How does a protein grip a surface that is greasy and charged at once? This site on a gamma-glutamylcyclotransferase family protein from Cyanophyceae mixes tyrosines and leucines with acids and arginines. Burying hydrophobic surface is generally favorable, but stripping water from a charge is costly unless a partner takes its place. The binder here, a nanobody, has to balance the two.

The target sequence: MQPTTVVFVYGSLLRGGQYHSLLQGAEFLGTDSLNHIDLYSLGPYPMAVRGRNRLYGECYRIPLSLLPRLDELEDHPRVYERQWVQLDSGTFAWVYLGRPEQVQGCSLIPSGRWLVRDQSGA

The starting nanobody: QVQLQESGGGLVQAGGSLRLSCTTSGFTSDIIFMSWFRQAPGEEREFVGRINVLLGSTRYADSVKGRFTISRDNAKNTFYLQMNSLKTEDTAVYYCAASNVPGTSTYWGQGTQVTVSS

Co-folded model of the target and the binder:
């Protein structure tokens, strides 16, 4: 049996997001949320940092061997730091978080939801 | 079809500077890195540096840190390698390459010659 882990994604890896194909074959576990996190837009991608709001996203069970590939996409640990957290559901998962200084001057997304669009329309 | 075309190579004296360009087309959503490699005569191809195409972050080989810089101009679909403080050991054919990490697919340009004279 291949070892697995759980990731909580909230940006480009979401269904419909630019890099969702990296999760092809992963088991979708459902949506979830993480409290005390602020979500910011950096333009083409979001960054979640510790804060006062709630972050919403999707959980996936992935092969452990995929984790280094996600680390390269997220430039861990230089840009995003991967952290092991307990989600609001009680599920434990890896999440990629930034630091507050990285979002200075960026727009807060108060809803905590990064909206992705199908390439075919609005 | 991913396509890459290098330009900007030539002859330069040691201590000089040169900027290489890599014009790109056909990038798919699974392309994560654009990289520069070089190959001197009789040597294996050597990593020079790369840029994460989403995040813009860069990494460099130790032999070029502080002297070479990768940048991009998305309006022109072009990536650059700025080479400063050139040394004779920088003489090589320089290649740009595009890759995804999980799939290990790599797309290569044709290369451009850089010659650093003493």
């Amino acid at each position: 049996m291949q070892p697995t882990t759980v990731v909580f994604v909230y940006g480009s890896l979401l269904r419909g997001g630019q890099y969702h194909s990296l999760l092809q074959g992963a088991e979708f576990l459902g949506t979830d949320s993480l409290n005390h996190i602020d979500l910011y837009s950096l333009g083409p991608y979001p960054m979640a940092v510790r804060g006062r709001n709630r972050l919403y996203g999707e959980c996936y069970r992935i092969p452990l061997s995929l984790l280094p590939r996600l680390d390269e996409l997220e430039d861990h640990p230089r840009v995003y730091e991967r952290q092991w957290v307990q989600l609001d559901s009680g599920t434990f998962a890896w999440v990629y978080l930034g630091r507050p200084e990285q979002v200075q001057g960026c727009s807060l997304i108060p809803s905590g939801r990064w909206l992705v669009r199908d390439q075919s329309g609005a | 079809q991913v396509q890459l075309q290098e330009s900007g190579g030539g002859l330069v004296q040691a201590g000089g500077s040169l900027r290489l360009s890599c014009t790109t087309s056909g990038f798919t959503s699974d392309i994560i890195f654009m990289s520069w490699f070089r190959q001197a005569p009789g040597e294996e191809r050597e990593f020079v540096g790369r840029i994460n195409v989403l995040l813009g972050s860069t990494r460099y080989a130790d032999s070029v840190k502080g002297r070479f810089t990768i940048s991009r101009d998305n309006a022109k679909n072009t990536f650059y390698l700025q080479m400063n403080s050139l040394k004779t050991e920088d003489t090589a054919v320089y290649y740009c390459a595009a890759s995804n990490v999980p799939g290990t697919s790599t797309y290569w340009g044709q290369g451009t010659q850089v010659t650093v004279s003493s």

All structures and outcomes here are model predictions, and none has been measured. Residues are numbered sequentially along each chain, not by an antibody scheme, and CDR1, CDR2 and CDR3 are the nanobody's binding loops. Each candidate is compared with the parent sequence, the best design up to that point, and its substitutions carry forward only if it ranks higher.

## S57T and T104V

What happens when S57T in CDR2 is paired with T104V in CDR3? The pair is predicted to diminish binding. In the parent sequence, S57 hydrogen-bonds to target D75, while T104 has no lasting contact. The candidate cannot be placed reliably on the target. Threonine's extra methyl may crowd the hydrogen bond, but either substitution could be responsible.

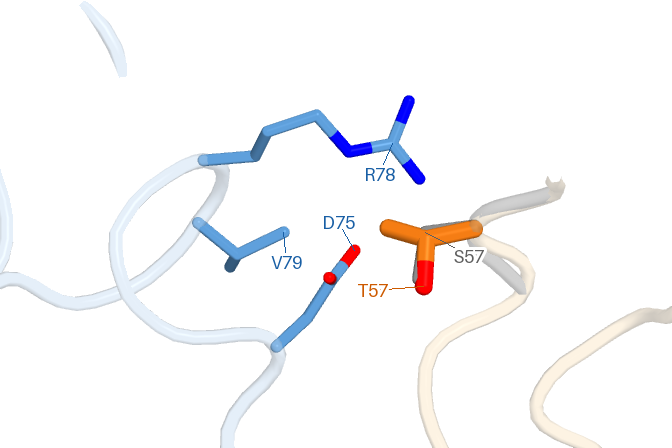
S57T overlaid on the parent's pose, with the old side chain gray, the new one orange, and target D75, R78 and V79 blue. In every panel, a dashed line is a polar contact in that particular model; the discussion ignores those that don't recur across predictions.

## V101T

Does it matter if V101T trades a methyl for a hydroxyl in CDR3? It is predicted to boost binding, and this candidate becomes the parent sequence. Both side chains rest against target R69, and binder R50 loses its salt bridge to target E72, so the contacts do not explain the gain.

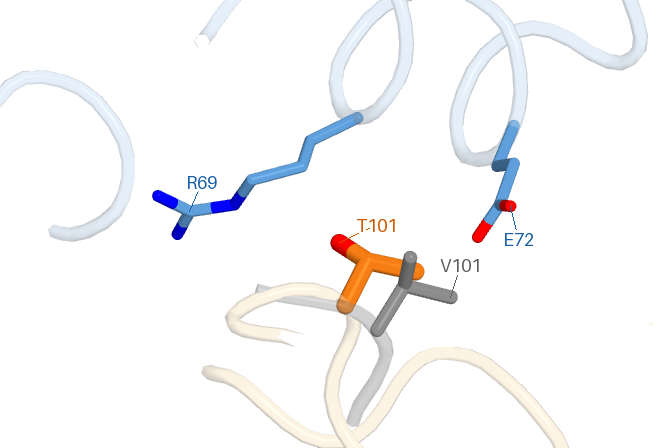
V101T beside target R69 and E72.

## I31F and S99E

How does the nanobody fare with I31F in CDR1 and S99E in CDR3? Predicted binding gets a boost, and both are kept. Position 31 hydrogen-bonds to target Y19 through its backbone with either side chain, and neither S99 nor E99 holds a contact in these structures. Binder L55 also loses touch with target D75. Nothing here identifies which substitution helps, or why.

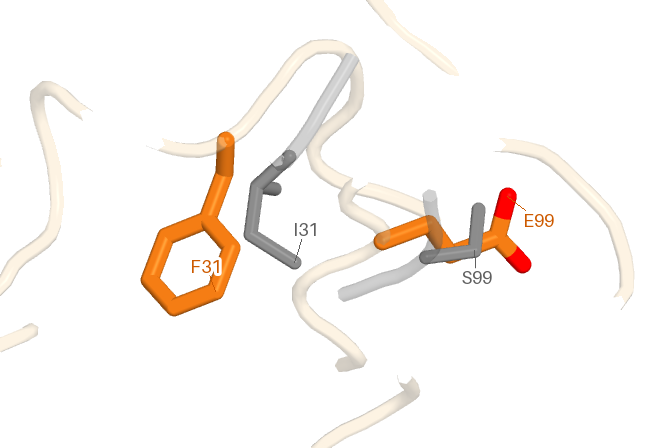
I31F and S99E, with no target residue near enough to draw.

## N52Y and T58Y

What if N52Y and T58Y put tyrosines into CDR2? Together they are predicted to diminish binding sharply. N52 had been hydrogen-bonding to the backbone of target L73, and the backbone of T58 to target R78. With the tyrosines, no convincing bound arrangement emerges. A ring may not fit where asparagine approaches the target's main chain, though the two effects cannot be separated.

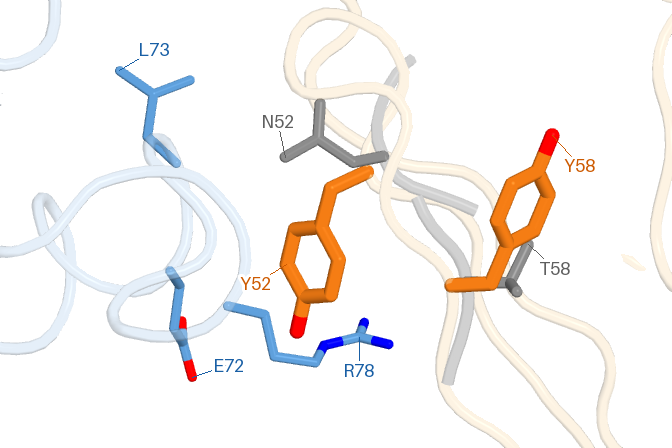
N52Y and T58Y overlaid on the parent's pose, near target E72, L73 and R78.

## L54I

How does L54I, a swap between isomers in CDR2, turn out? It is predicted to diminish binding. Leucine lies against both Y19 and Y45 of the target, whereas isoleucine keeps only Y19. The two are similarly hydrophobic, so shape is the likely cause: leucine branches farther from the backbone, which may let it span both rings.

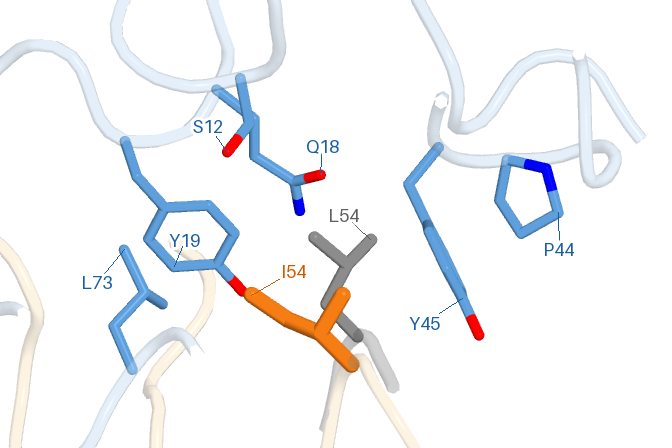
L54I among target S12, Q18, Y19, P44, Y45 and L73.

## P102L

What does P102L do in CDR3? The substitution is predicted to boost binding and joins the parent sequence. Proline sat against target E72, while leucine only grazes target S21, L22, Q24 and R69. Nearby, however, binder E99 gains a salt bridge to target R69, and binder T101 settles against target Y19. Removing proline's backbone constraint may let the whole loop sit better.

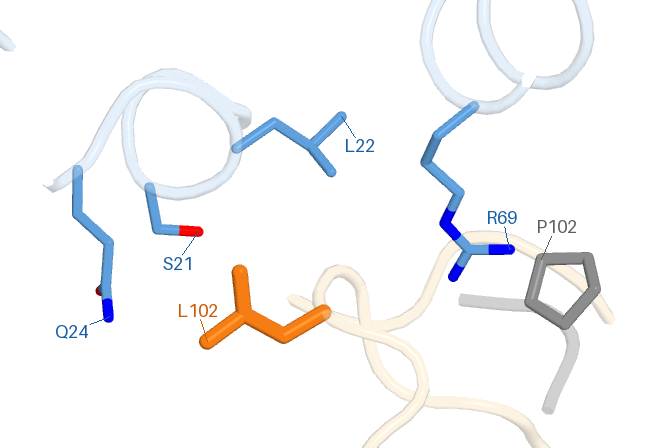
P102L near target S21, L22, Q24 and R69, with the old binder overlaid on the new pose.

## I32Q

What comes of making CDR1 more polar with I32Q? Binding is predicted to diminish. Isoleucine contacts target Y19 and L73. Glutamine keeps L73 and hydrogen-bonds to target R69, but gives up Y19, and binder E99 loses its salt bridge to that arginine. The new hydrogen bond apparently does not repay these losses.

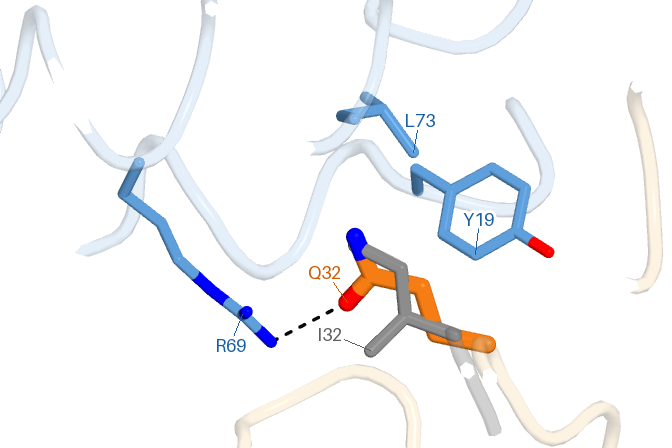
I32Q with target Y19, R69 and L73.

## N52D

How does CDR2 respond when N52D turns an amide into an acid? Predicted binding diminishes greatly. Asparagine hydrogen-bonds to the backbone of target L73, and the aspartate candidate has no dependable placement. Aspartate is nearly the same size, but it cannot donate a hydrogen bond to a backbone carbonyl, and it brings negative charge near target E72. Both may count against it.

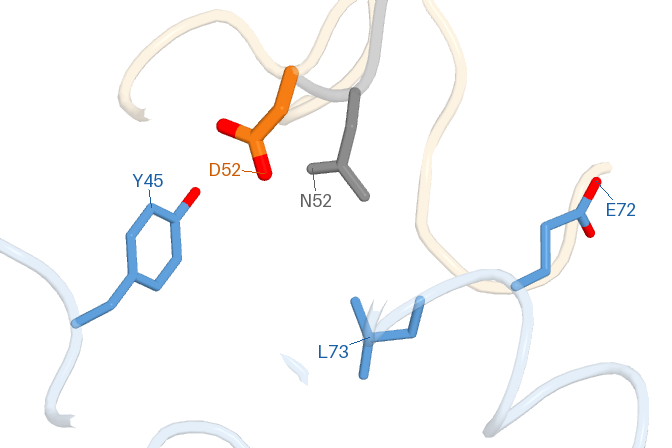
N52D with target Y45, E72 and L73.

## E99L

What if E99L removes a charge from CDR3? This is predicted to diminish binding. Glutamate forms a salt bridge with target R69, whereas leucine finds no lasting partner. Binder L54 picks up target L73, but binder I32 loses target Y19. The result suggests that the charge pair is useful in this version of the loop.

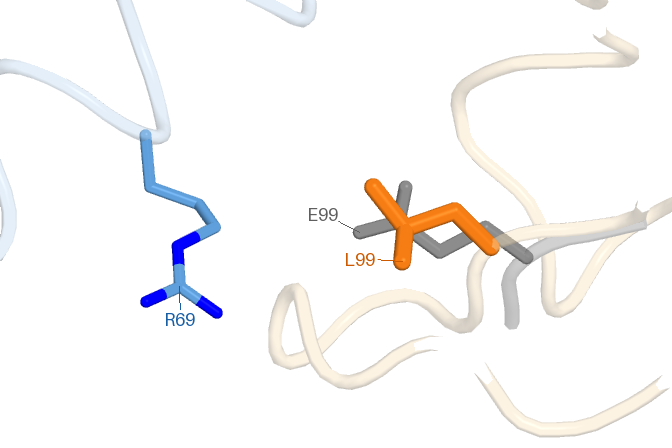
E99L beside target R69.

## L54D

What is the effect of an acid in CDR2, through L54D? It is predicted to diminish binding severely. Leucine had covered target Y19 and Y45, and with aspartate the complex can no longer be modelled with confidence. A short, charged side chain probably covers those rings poorly and pays heavily for leaving water.

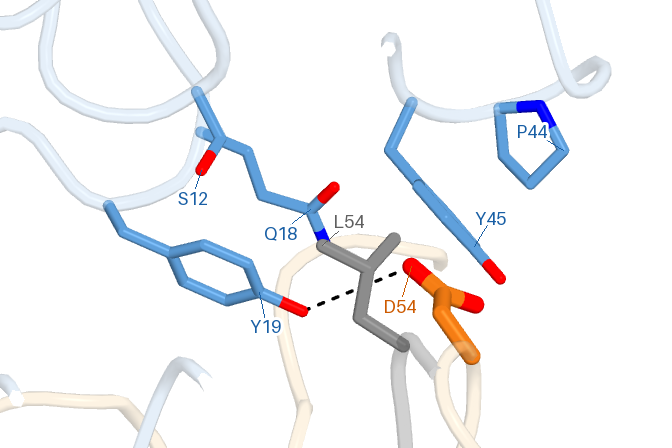
L54D among target S12, Q18, Y19, P44 and Y45.

## I32D

And an acid in CDR1, through I32D? The candidate shows diminished predicted binding. Aspartate forms a salt bridge with target R69 in place of isoleucine's contacts with target Y19 and L73, and binder T101 slips away from target L22. As with glutamine, a polar link to the arginine seems a poor trade at this position.

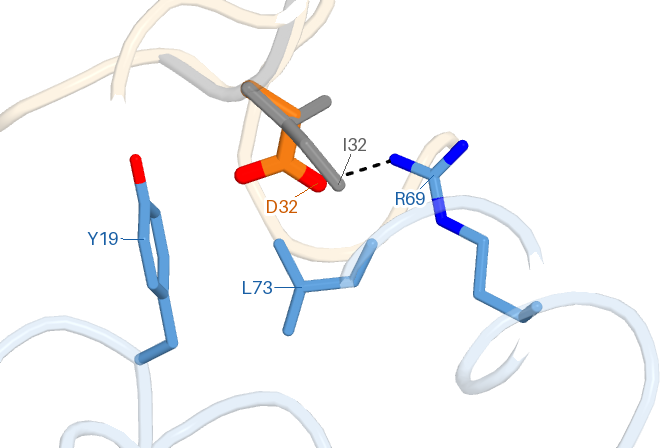
I32D with target Y19, R69 and L73.

## R59K

Does R59K, exchanging one positive CDR2 residue for another, make a difference? Predicted binding is essentially unchanged, and the parent sequence keeps arginine. R59 forms a salt bridge with target D75 while lying against the like-charged target R78. Lysine merely brushes R78. Losing an attraction and easing a repulsion may roughly cancel.

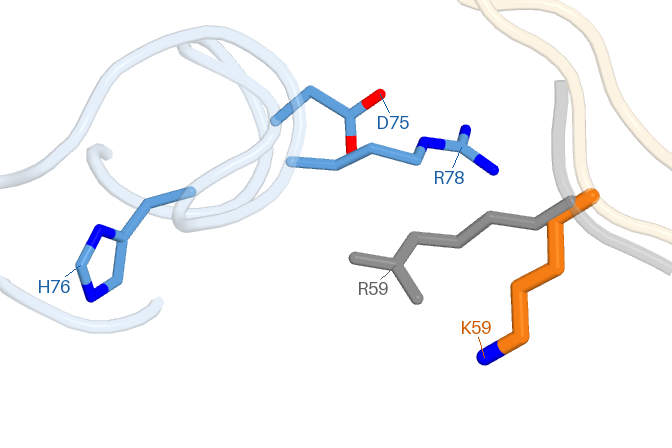
R59K near target D75, H76 and R78.

## I32Y

Where does I32Y, an aromatic substitution in CDR1, lead? It is predicted to diminish binding. Tyrosine preserves isoleucine's contacts with target Y19 and L73, but binder E99 loses its salt bridge to target R69, and binder T101 loses target Y19. The larger side chain may be displacing the neighboring CDR3.

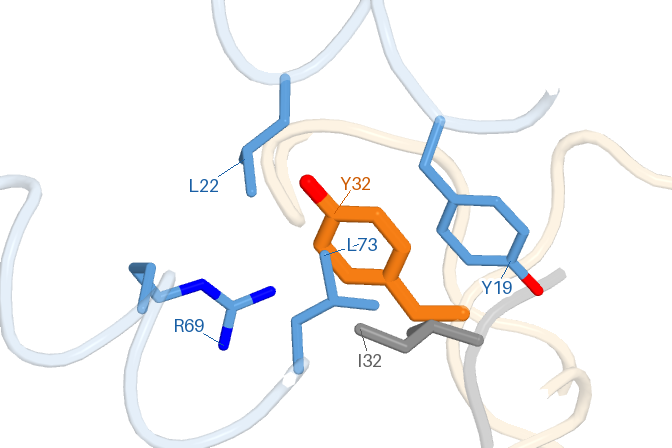
I32Y among target Y19, L22, R69 and L73.

## S105T

What does an added methyl in CDR3, S105T, bring? It boosts predicted binding and is carried forward. Neither serine nor threonine engages the target steadily, and binder T101 loses its contact with target Y19. The interface offers no clear reason for the improvement.

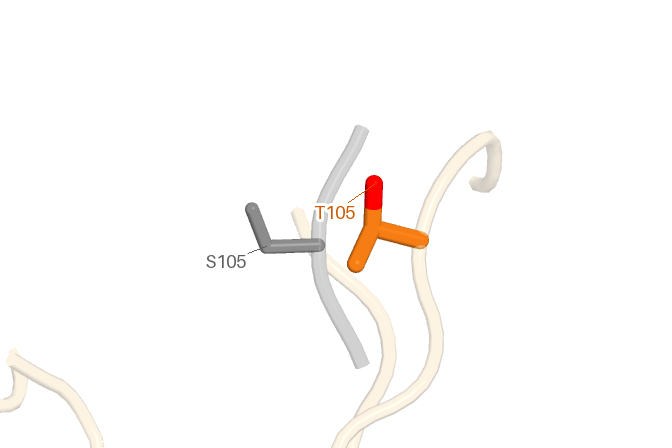
S105T, with no target residue close enough to show.

## L102P

What happens when L102P returns proline to CDR3? The reversal is predicted to diminish binding, so leucine stays. In the current parent sequence, L102 rests on target L22, while proline only skims target S21. This agrees with the earlier P102L result and suggests that leucine offers useful hydrophobic contact, backbone freedom, or both.

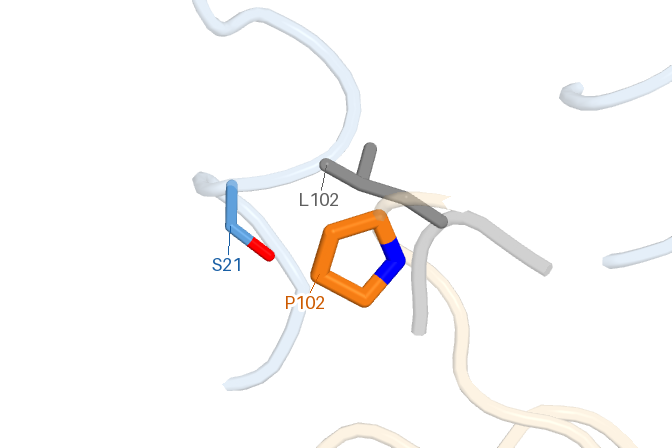
L102P near target S21, with the old binder overlaid on the new pose.

## L55V

How does shortening a CDR2 side chain with L55V play out? Predicted binding diminishes. Leucine nestles among target Y45, E74, V79 and Y80. Valine retains the others but no longer reaches E74, and although binder L54 gains target L73, the smaller residue probably fills this spot less completely.

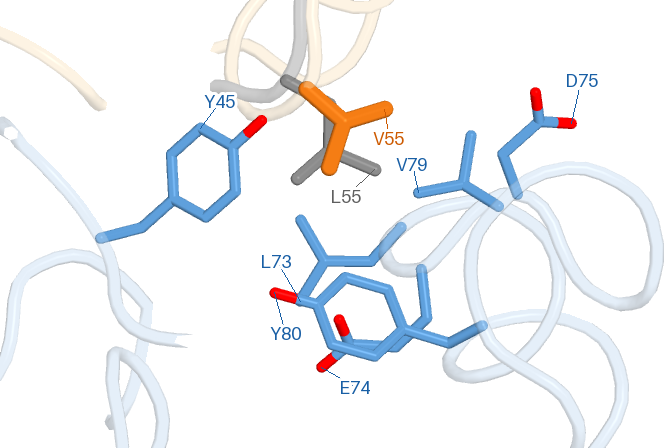
L55V among target Y45, L73, E74, D75, V79 and Y80.

## T101V

What if T101V puts valine back into CDR3? Binding is predicted to stay about level, and threonine remains. Both residues touch target L22 and make a backbone hydrogen bond to target R69, with valine adding target Y19. Threonine's earlier advantage does not reappear, so it seems to depend on the surrounding sequence, which has since changed.

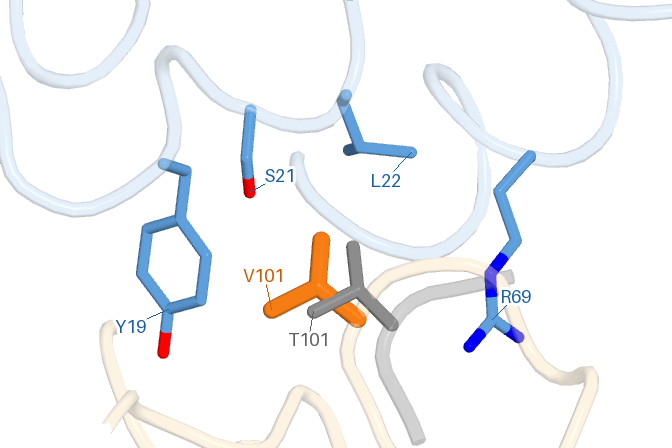
T101V with target Y19, S21, L22 and R69.

## I32A and M34V

What follows from trimming CDR1 with I32A and M34V? The pair is predicted to boost binding, and both enter the parent sequence. I32 had been pressing on target R69 and L73, whereas alanine makes only glancing contact with these and target Y19. Position 34 has no consistent contact before or after.

Elsewhere, binder F33 gains target L73, and binder R50 lies against target E72 and recovers their salt bridge, while binder N52 loses a hydrogen bond to that glutamate's backbone. Smaller side chains may let the neighbors seat more closely, but neither substitution can be credited alone.

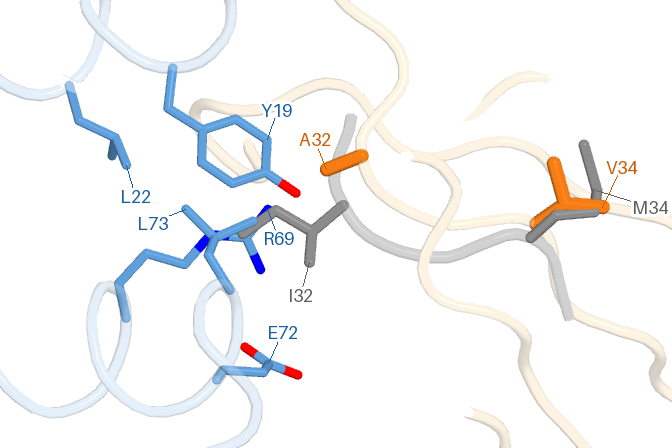
I32A and M34V with target Y19, L22, R69, E72 and L73.

## F33R

How does a positive charge in CDR1, from F33R, affect the complex? It is predicted to diminish binding drastically. Phenylalanine lies across target E72 and L73. Arginine forms a salt bridge with E72, but abandons L73 and sits near the positive target R69. Binder R50 loses its own hold on target E72, and binder L54 loses target P44, although binder D30 gains contacts with target Q18 and Y19. The arginine probably just takes over an existing charge pair, at the price of repulsion and lost hydrophobic contact.

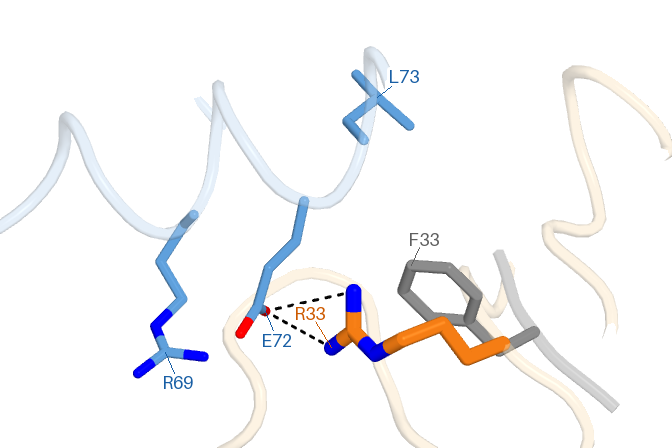
F33R beside target R69, E72 and L73.

## What this target wants

The best design in the series is the I32A and M34V candidate, which also carries I31F, S99E, V101T, P102L and S105T. Together, these substitutions are predicted to boost binding greatly over the start, and the interface is modelled with confidence.

Its sequence: QVQLQESGGGLVQAGGSLRLSCTTSGFTSDFAFVSWFRQAPGEEREFVGRINVLLGSTRYADSVKGRFTISRDNAKNTFYLQMNSLKTEDTAVYYCAAENTLGTTTYWGQGTQVTVSS

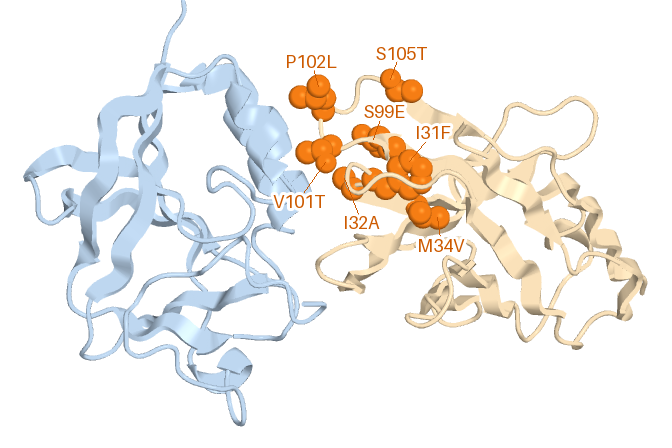
The whole final complex, with the target pale blue, the binder pale orange, and side chains that differ from the start as orange spheres.

The predictions favor a hydrophobic center of well-matched shapes. Binder L54 covers target Q18, Y19, P44 and Y45, binder L55 fits among target Y45, E74, V79 and Y80, and binder F33 lies on target E72 and L73. In CDR3, leucine is preferred to proline at 102, against target L22, while threonine and valine serve about equally at 101 in the later sequence.

Around that center, they favor specific polar partners. Position 52 suits a small, neutral hydrogen-bond donor, with asparagine reaching target Y19 and the backbone of target L73. Binder R50 pairs with target E72, and binder E99 with target R69. Binder S57 and R59 meet target D75, though lysine does about as well at 59, and the backbone of binder T58 bonds to target R78.

The predictions argue against acids at binder positions 52 and 54, isoleucine at 54, valine at 55 and arginine at 33. At 32 they disfavor polar or bulky replacements and favor alanine, at least alongside V34. A new salt bridge is not enough reason to keep a substitution on this surface, especially when it displaces hydrophobic contact or takes a neighbor's partner.